User: Which surface of the target does this minibinder cover? The target is Archease from Caligidae.

Target: MEQVHATQESDPDRSTVGYEYLDHTADVQIHSWASTLREAIEQSALGLFNYMTDLQKVESKSILVLKADGHDLESLLYNFLDECLYHFHAEEYFVASEIEIIDFDRRPKETESLSITARLIGETFDLSKHTPGTEIKAITYSAMQIHENDSFSQIFVIVDI

Starting binder: RGLLTPEERAEFRRFHEEVRAMMEQVHRLAMESGEKSPEYISEIERKYRRSEAYRLYRRLKERAGLIDI

A model of the two together, with the target as the first chain:
Amino acid sequence: MEQVHATQESDPDRSTVGYEYLDHTADVQIHSWASTLREAIEQSALGLFNYMTDLQKVESKSILVLKADGHDLESLLYNFLDECLYHFHAEEYFVASEIEIIDFDRRPKETESLSITARLIGETFDLSKHTPGTEIKAITYSAMQIHENDSFSQIFVIVDI
Amino acid sequence: RGLLTPEERAEFRRFHEEVRAMMEQVHRLAMESGEKSPEYISEIERKYRRSEAYRLYRRLKERAGLIDI
Repeated sequence: MEQVHATQESDPDRSTVGYEYLDHTADVQIHSWASTLREAIEQSALGLFNYMTDLQKVESKSILVLKADGHDLESLLYNFLDECLYHFHAEEYFVASEIEIIDFDRRPKETESLSITARLIGETFDLSKHTPGTEIKAITYSAMQIHENDSFSQIFVIVDI
Repeated sequence: RGLLTPEERAEFRRFHEEVRAMMEQVHRLAMESGEKSPEYISEIERKYRRSEAYRLYRRLKERAGLIDI
């Protein structure tokens, strides 16, 4: 069984689920993948948090339920990651080490948007406990790619640092 | 310490929502024009990041101590 969080110094034996960071001038590109798009989105959000702090030091003390919607998959992804970022920046400085999308509505009724409801599991960021990484300032649509196949999905998102 | 007051949280949320709406509009315009290339989208986002609205948003985040976690 295989569960891997990949980085720029990634393992040559890349797992079937994970994320990594790619160089992109003054920004960073988060590359995430999994067997399903739902799981790839979860990995994308984990990559977001892991860039800002070492997730190995994050305990599963609290649950935050987030909701996001969008008119297409790209805007849904942007809005979801941005909501994660907002709660890290502004609310209780929430950092998640586990993320579970519990509802992924890709076929809304004609007048409704696509939506995600996710459980973020973690705790408030605390400088006395957690290792500060690099702040992510914004999610961008720049070079955003969502690739979905029957058994493999990938996401590329550039974030402003 | 960096924690926001209730007033600062409300203001930060409002600007955050404005940025999100602006970026969605940029995305919609790119989709409508057929200009989906990474270079085209990056150009539009660069123009936005130079805007007055974005600069105000950045200053608020810096004042609240949210930039260098």

Reply: It covers a helix bearing acidic and aromatic side chains, plus neighbouring loops and a short strand. Binder helix 1 runs from target A90 past D82 to H71, while helices 2 and 3 meet the stretch from K137 to A143. Every structure and binding outcome here is computed, and none is measured. The binder has 69 residues, so higher numbers always belong to the target.

User: What does M23Y+I41K do?

Reply: Binder M23 rests against target Y78 and Y141, and I41 against Y141. Predicted binding is greatly reduced, with no reliable placement of the binder. Extra bulk or charge may disrupt this aromatic patch.

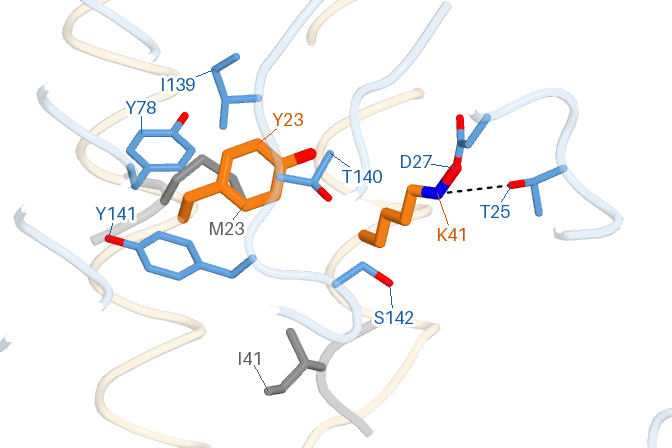
M23Y+I41K near target Y78 and Y141, with old side chains gray, new ones orange and target residues blue. Only one of the repeated predictions is pictured each time, with dashes for its possible hydrogen bonds; the description keeps to bonds found in a majority of the models.

User: And R9A+R13A+L66A?

Reply: R9 grazes target Y86, A90 and E91, R13 forms a salt bridge with E83 and lies against Y86, and L66 meets H89. The variant has reduced predicted binding and an uncertain position. Losing R13's charge pair is one plausible cause.

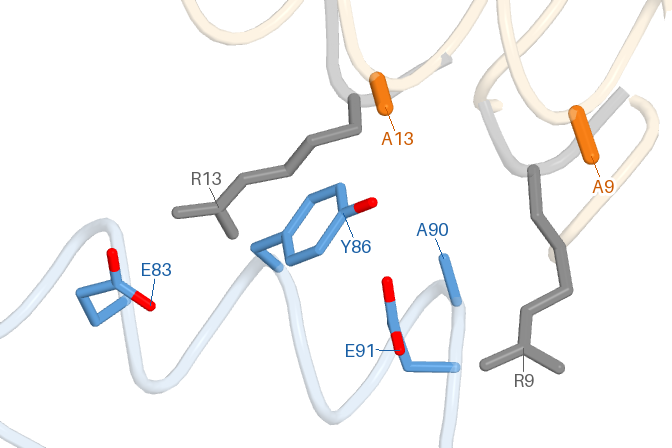
R9A+R13A beside target E83, Y86, A90 and E91.

User: How about E24D+A64N+L66I?

Reply: E24 hydrogen-bonds to target H71, A64 has no lasting partner, and L66 touches H89. Predicted binding is improved, making this the working design. D24 keeps the bond, N64 brushes Y93 and L127, and I66 settles against Y93 and F125, an aromatic site that may suit its branched hydrophobic side chain.

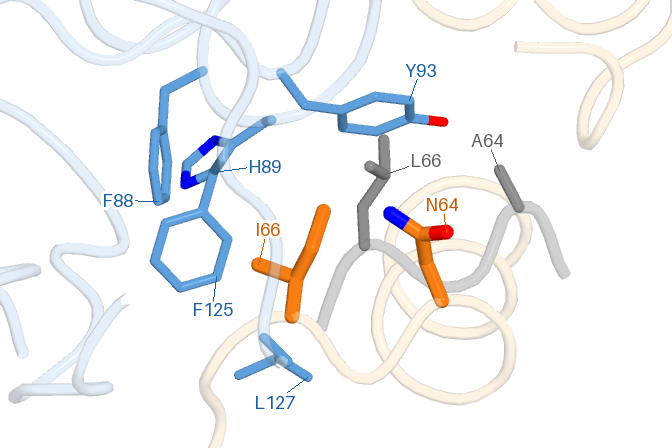
A64N+L66I near target H89, Y93 and F125, with the old binder overlaid on the new pose.

User: What happens with V19Y+R20N+G65I?

Reply: V19 skims target Y78 and G65 skims L127, while R20 lies against Y78 and forms salt bridges with D82 and E83. Predicted binding is sharply reduced, leaving no trustworthy complex. Neutral asparagine cannot replace those bridges, though the two larger residues could also interfere.

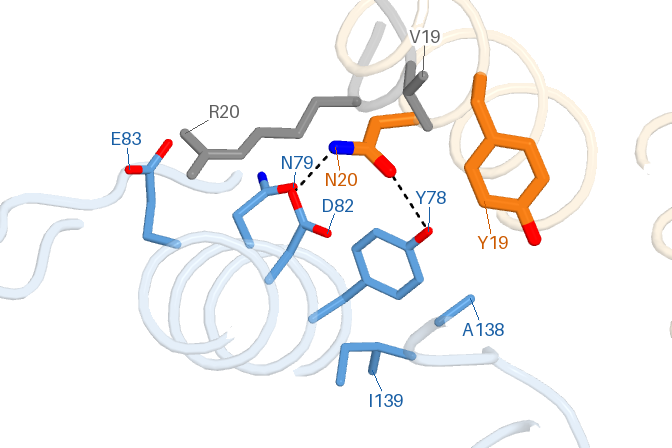
V19Y+R20N near target Y78, D82 and E83.

User: And R20K+R28E+Y57F?

Reply: R20 pairs with the same acids, R28 leans on target H71, and Y57 hydrogen-bonds to H89. Again predicted binding is greatly reduced, without a dependable pose. Lysine may not span both acids as arginine does, and E28 could repel nearby target D72.

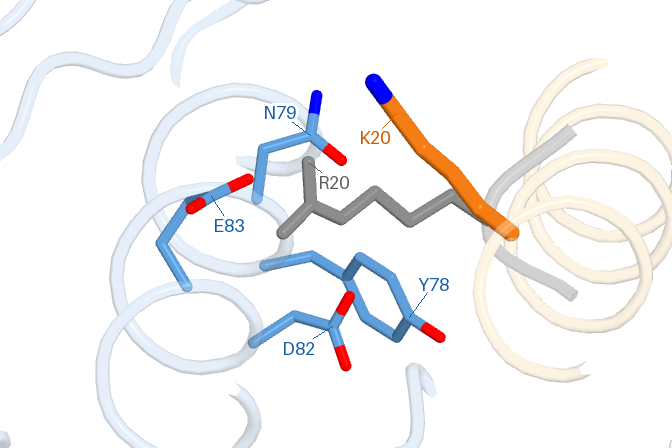
R20K beside target Y78, D82 and E83.

User: What about M23I+K61Y+G65Y?

Reply: M23 contacts target Y78 and Y141, K61 forms a salt bridge with E135, and G65 grazes L127. Predicted binding is reduced. I23 keeps both partners, Y61 hydrogen-bonds to H89, and Y65 meets F88, H89 and E135. These additions may not repay the lost charge pair.

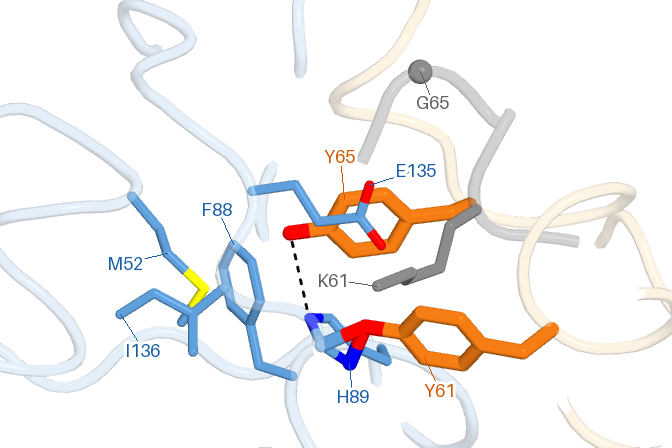
K61Y+G65Y near target F88, H89 and E135, with the old binder overlaid on the new pose.

User: How does R1Q+R13K+D68N fare?

Reply: R1 brushes target E92, Y93 and T124, R13 engages E83 and Y86, and D68 has no regular partner. Predicted binding is essentially unchanged, so the working design stays. K13 keeps Y86 but loses the salt bridge, a loss apparently tolerated or offset here.

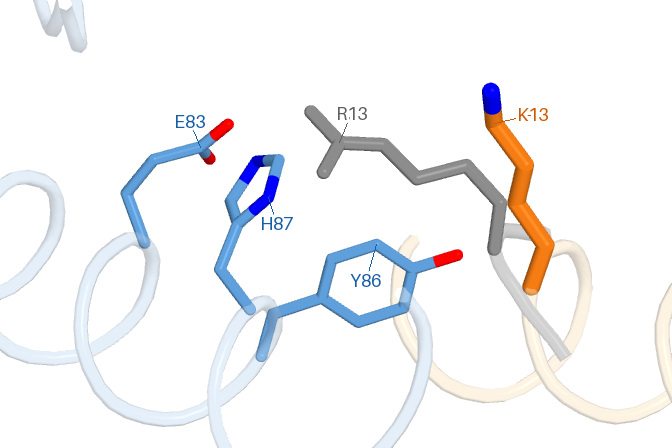
R13K beside target E83, Y86 and H87.

User: And H27Y+Y57Q+I67R?

Reply: H27 hydrogen-bonds to target D72 and touches E74 and Y141, Y57 bonds to H89, and I67 nestles against target M52, F125 and P132. This combination reduces predicted binding. Y27 retains its partners, whereas Q57 and R67 disengage, which points to those two. Arginine probably fits the nonpolar site poorly.

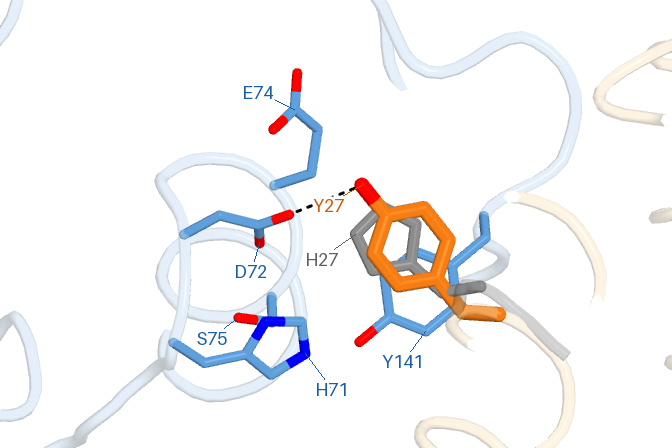
H27Y among target H71, D72, E74 and Y141.

User: What comes of F12V+R13H+K61N?

Reply: F12 covers target Y86, H89 and A90, while R13 and K61 pair with E83 and E135 respectively. Predicted binding is reduced. The smaller V12 misses H89, and H13 and N61 still touch the target but without salt bridges. Any of these losses could contribute.

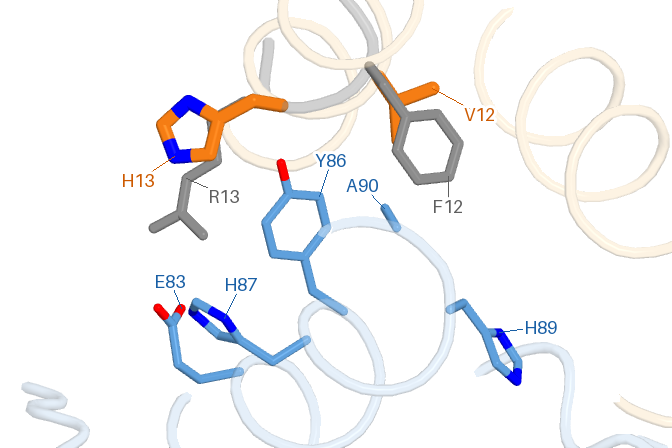
F12V+R13H near target E83, Y86, H89 and A90.

User: What about L3F+M31I+S51T?

Reply: L3 skims target Y93, M31 skims D72, and S51 has no consistent contact. Predicted binding is improved, and all three mutations carry forward. Of these, only I31 shows even slight contact, with H71 and D72. Elsewhere binder S42 gains a hydrogen bond to S142, but the mutated residues' contacts do not explain the gain.

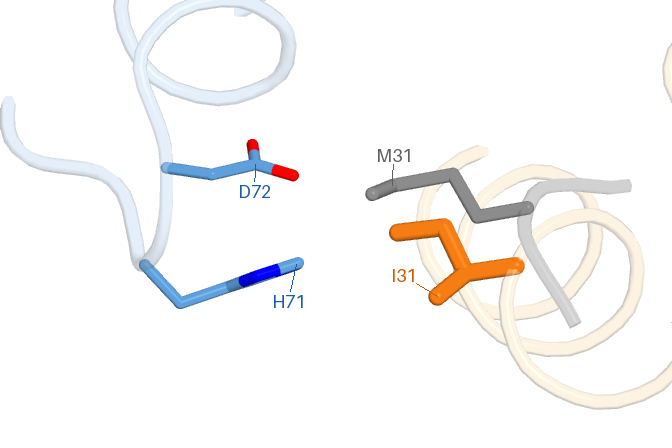
M31I beside target H71 and D72.

User: And R9K+I41V+K61I?

Reply: R9 now hydrogen-bonds to target Y93, I41 meets Y141 and S142, and K61 touches H89 and bonds to the K137 backbone. With improved predicted binding, this becomes the working design. K9 forms a salt bridge with E91, V41 keeps Y141, and I61 fits against H89, E135 and K137. The charge pair and added packing may both help.

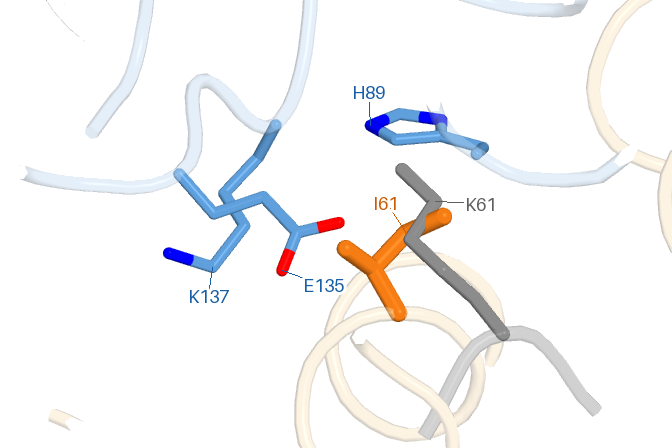
K61I among target H89, E135 and K137.

User: What does Y57F+G65S do?

Reply: Y57 now lies against target K137 and bonds to its backbone, while G65 grazes E135. Predicted binding is improved, so both are kept. F57 only brushes K137 and A138, but S65 hydrogen-bonds to E135, possibly supplying the gain. This also suggests that R20K or R28E drove the earlier loss involving Y57F.

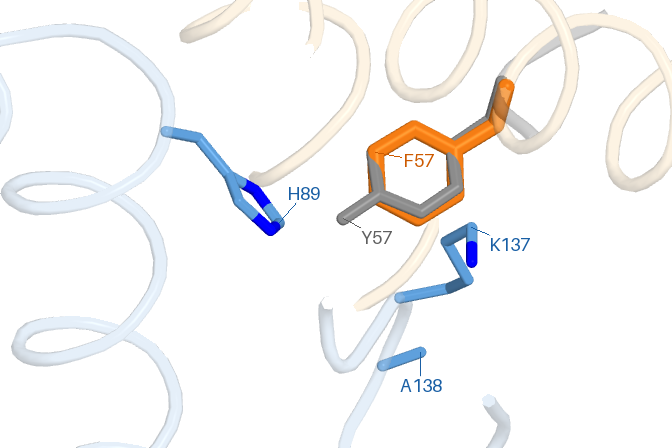
Y57F near target H89, K137 and A138.

User: How about D24G+H27Q+I66L?

Reply: D24 bonds to target H71, H27 engages D72, E74 and Y141, and I66 sits against F88, Y93 and F125. Predicted binding is greatly reduced. G24 loses H71, Q27 bonds to H71 and D72 but leaves E74, and L66 misses F88. Glycine may also destabilize helix 1.

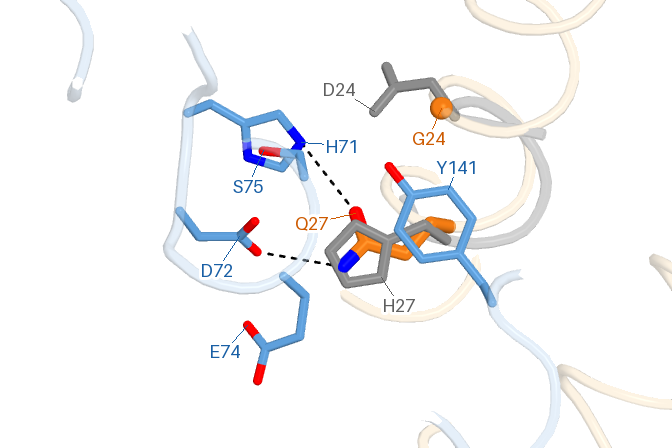
D24G+H27Q near target H71, D72, E74 and Y141.

User: And E18I+R28Q+S42A?

Reply: E18 has no lasting partner, R28 leans on target H71, and S42 hydrogen-bonds to S142. The variant improves predicted binding and becomes the working design. I18 stays off the interface and A42 gives up its bond, but Q28 gains one to H71. That bond, or alanine's preference for helices, might account for the improvement.

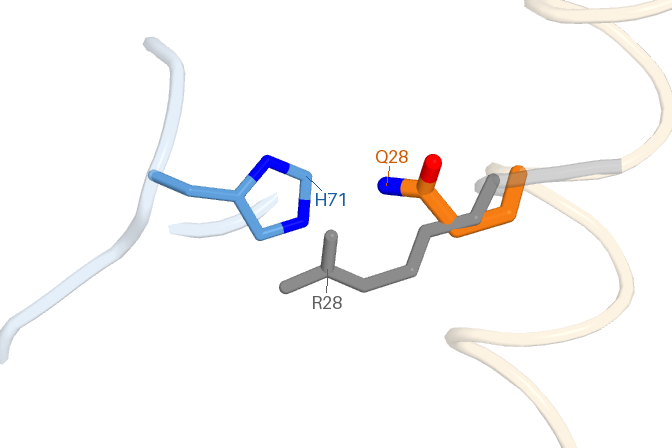
R28Q beside target H71.

User: What happens with G2S+R13K+D68N?

Reply: G2's backbone bonds to target Y93, R13 engages E83 and Y86, and D68 sits near the similarly charged E135. Predicted binding is reduced. S2 loses the bond, and K13 loses the bridge and only skims Y86. Removing the repulsion at 68 seems insufficient compensation.

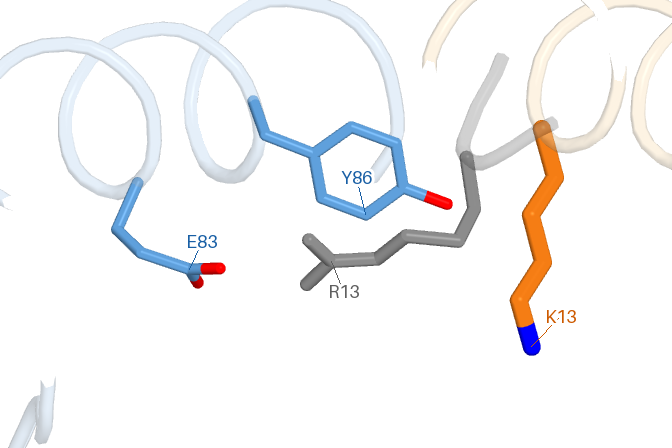
R13K near target E83 and Y86.

User: And R13K+R14A+D68N?

Reply: R13 and D68 start as just described, and R14 has no stable target contact. Here too, predicted binding is reduced. K13 touches Y86 without bridging to E83, and binder F12 loses Y86. Arginine looks preferable in this working design, although R1Q+R13K+D68N was neutral earlier and no variant isolates R13K.

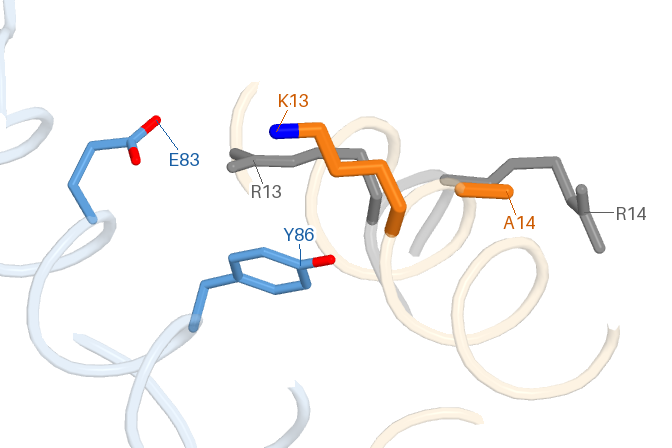
R13K+R14A near target E83 and Y86.

User: What about D24Q+V41L+S65N?

Reply: D24 bonds to target H71, V41 rests on Y141, and S65 bonds to E135. The result is reduced predicted binding. N65 keeps its bond, but Q24 switches to Y141, L41 disengages, and binder Q28 loses its H71 bond. Shorter side chains may fit better at 24 and 41.

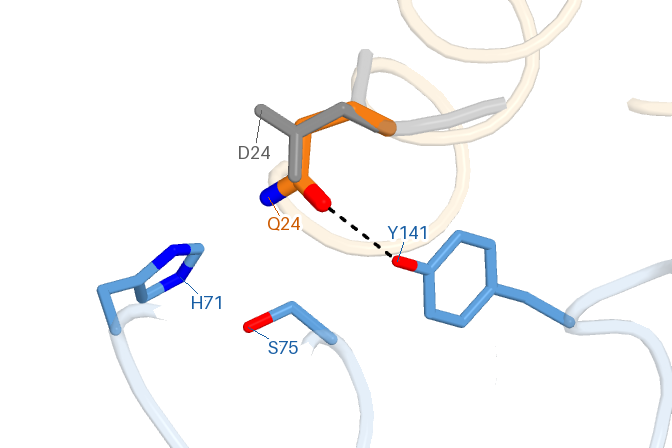
D24Q among target H71, S75 and Y141.

User: How does R1M+R20N+E45D fare?

Reply: R1 grazes target Y93, R20 bridges to D82 and E83, and E45 hydrogen-bonds to the backbone of Y141 and S142. Predicted binding is reduced. N20 bonds to Y78 and D82 without salt bridges, and D45 touches T140 and S142 but loses the backbone bonds. Lost charge at 20 and lost reach at 45 are likely causes.

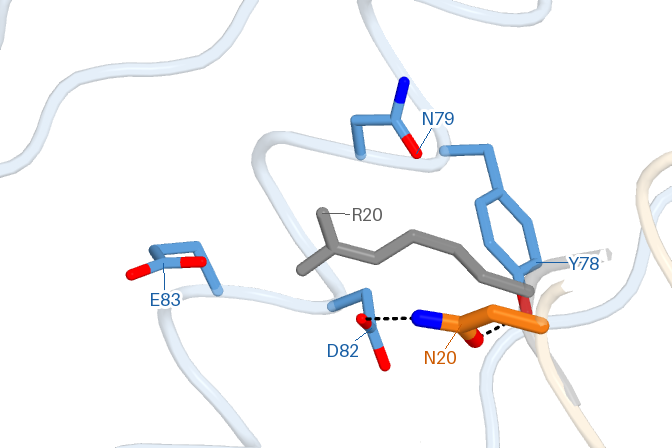
R20N beside target Y78, N79, D82 and E83.

User: And R13N+Y54D?

Reply: R13 engages target E83 and Y86, while Y54 lies against A138 and hydrogen-bonds to D160. Predicted binding is greatly reduced, and no credible pose emerges. N13 cannot form the salt bridge, and D54 would probably repel D160.

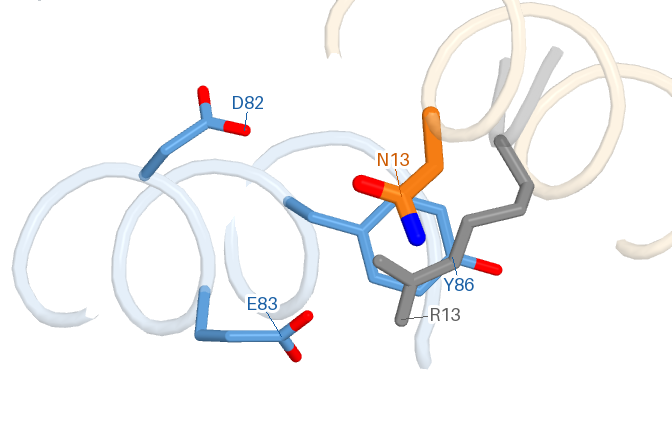
R13N near target D82, E83 and Y86, with the variant overlaid on the earlier design's pose.

User: Which design is best overall?

Reply: It is the working design reached with E18I+R28Q+S42A, whose predicted binding is greatly improved over the start, with a confidently modelled interface. It also carries E24D+A64N+L66I, L3F+M31I+S51T, R9K+I41V+K61I and Y57F+G65S.

Final binder: RGFLTPEEKAEFRRFHEIVRAMMDQVHQLAIESGEKSPEYVAEIERKYRRTEAYRLFRRLIERNSIIDI

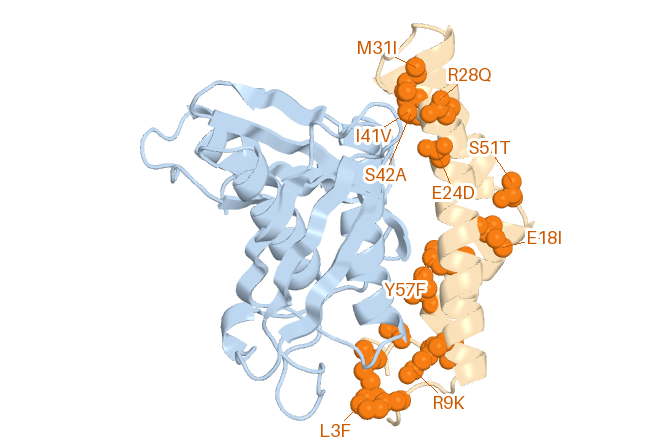
The final complex, with the target pale blue, the binder pale orange and side chains that differ from the start as orange spheres.

User: What does this target want from a binder?

Reply: The predictions favor positive charges facing its acids: binder K9 at E91, R13 at E83, R20 at D82 and E83, and R49 and R58 at D160. They favor hydrophobic side chains on its rings, with F12 at Y86, M23 and V41 at Y141, I61 at H89, and I66 and I67 around F88. Hydrogen bonds appear to need the right reach, as with binder H16 to D82 and H89, D24 and Q28 to H71, H27 to D72, E45 to the Y141 and S142 backbone, Y54 to D160, and S65 to E135.

Because the mutations come in groups, individual roles remain inferences. Still, the predictions favor keeping both R13 and R20, and avoiding charge at hydrophobic positions 41 and 67, acids at 28 and 54, glycine at 24 and a shorter side chain at 45.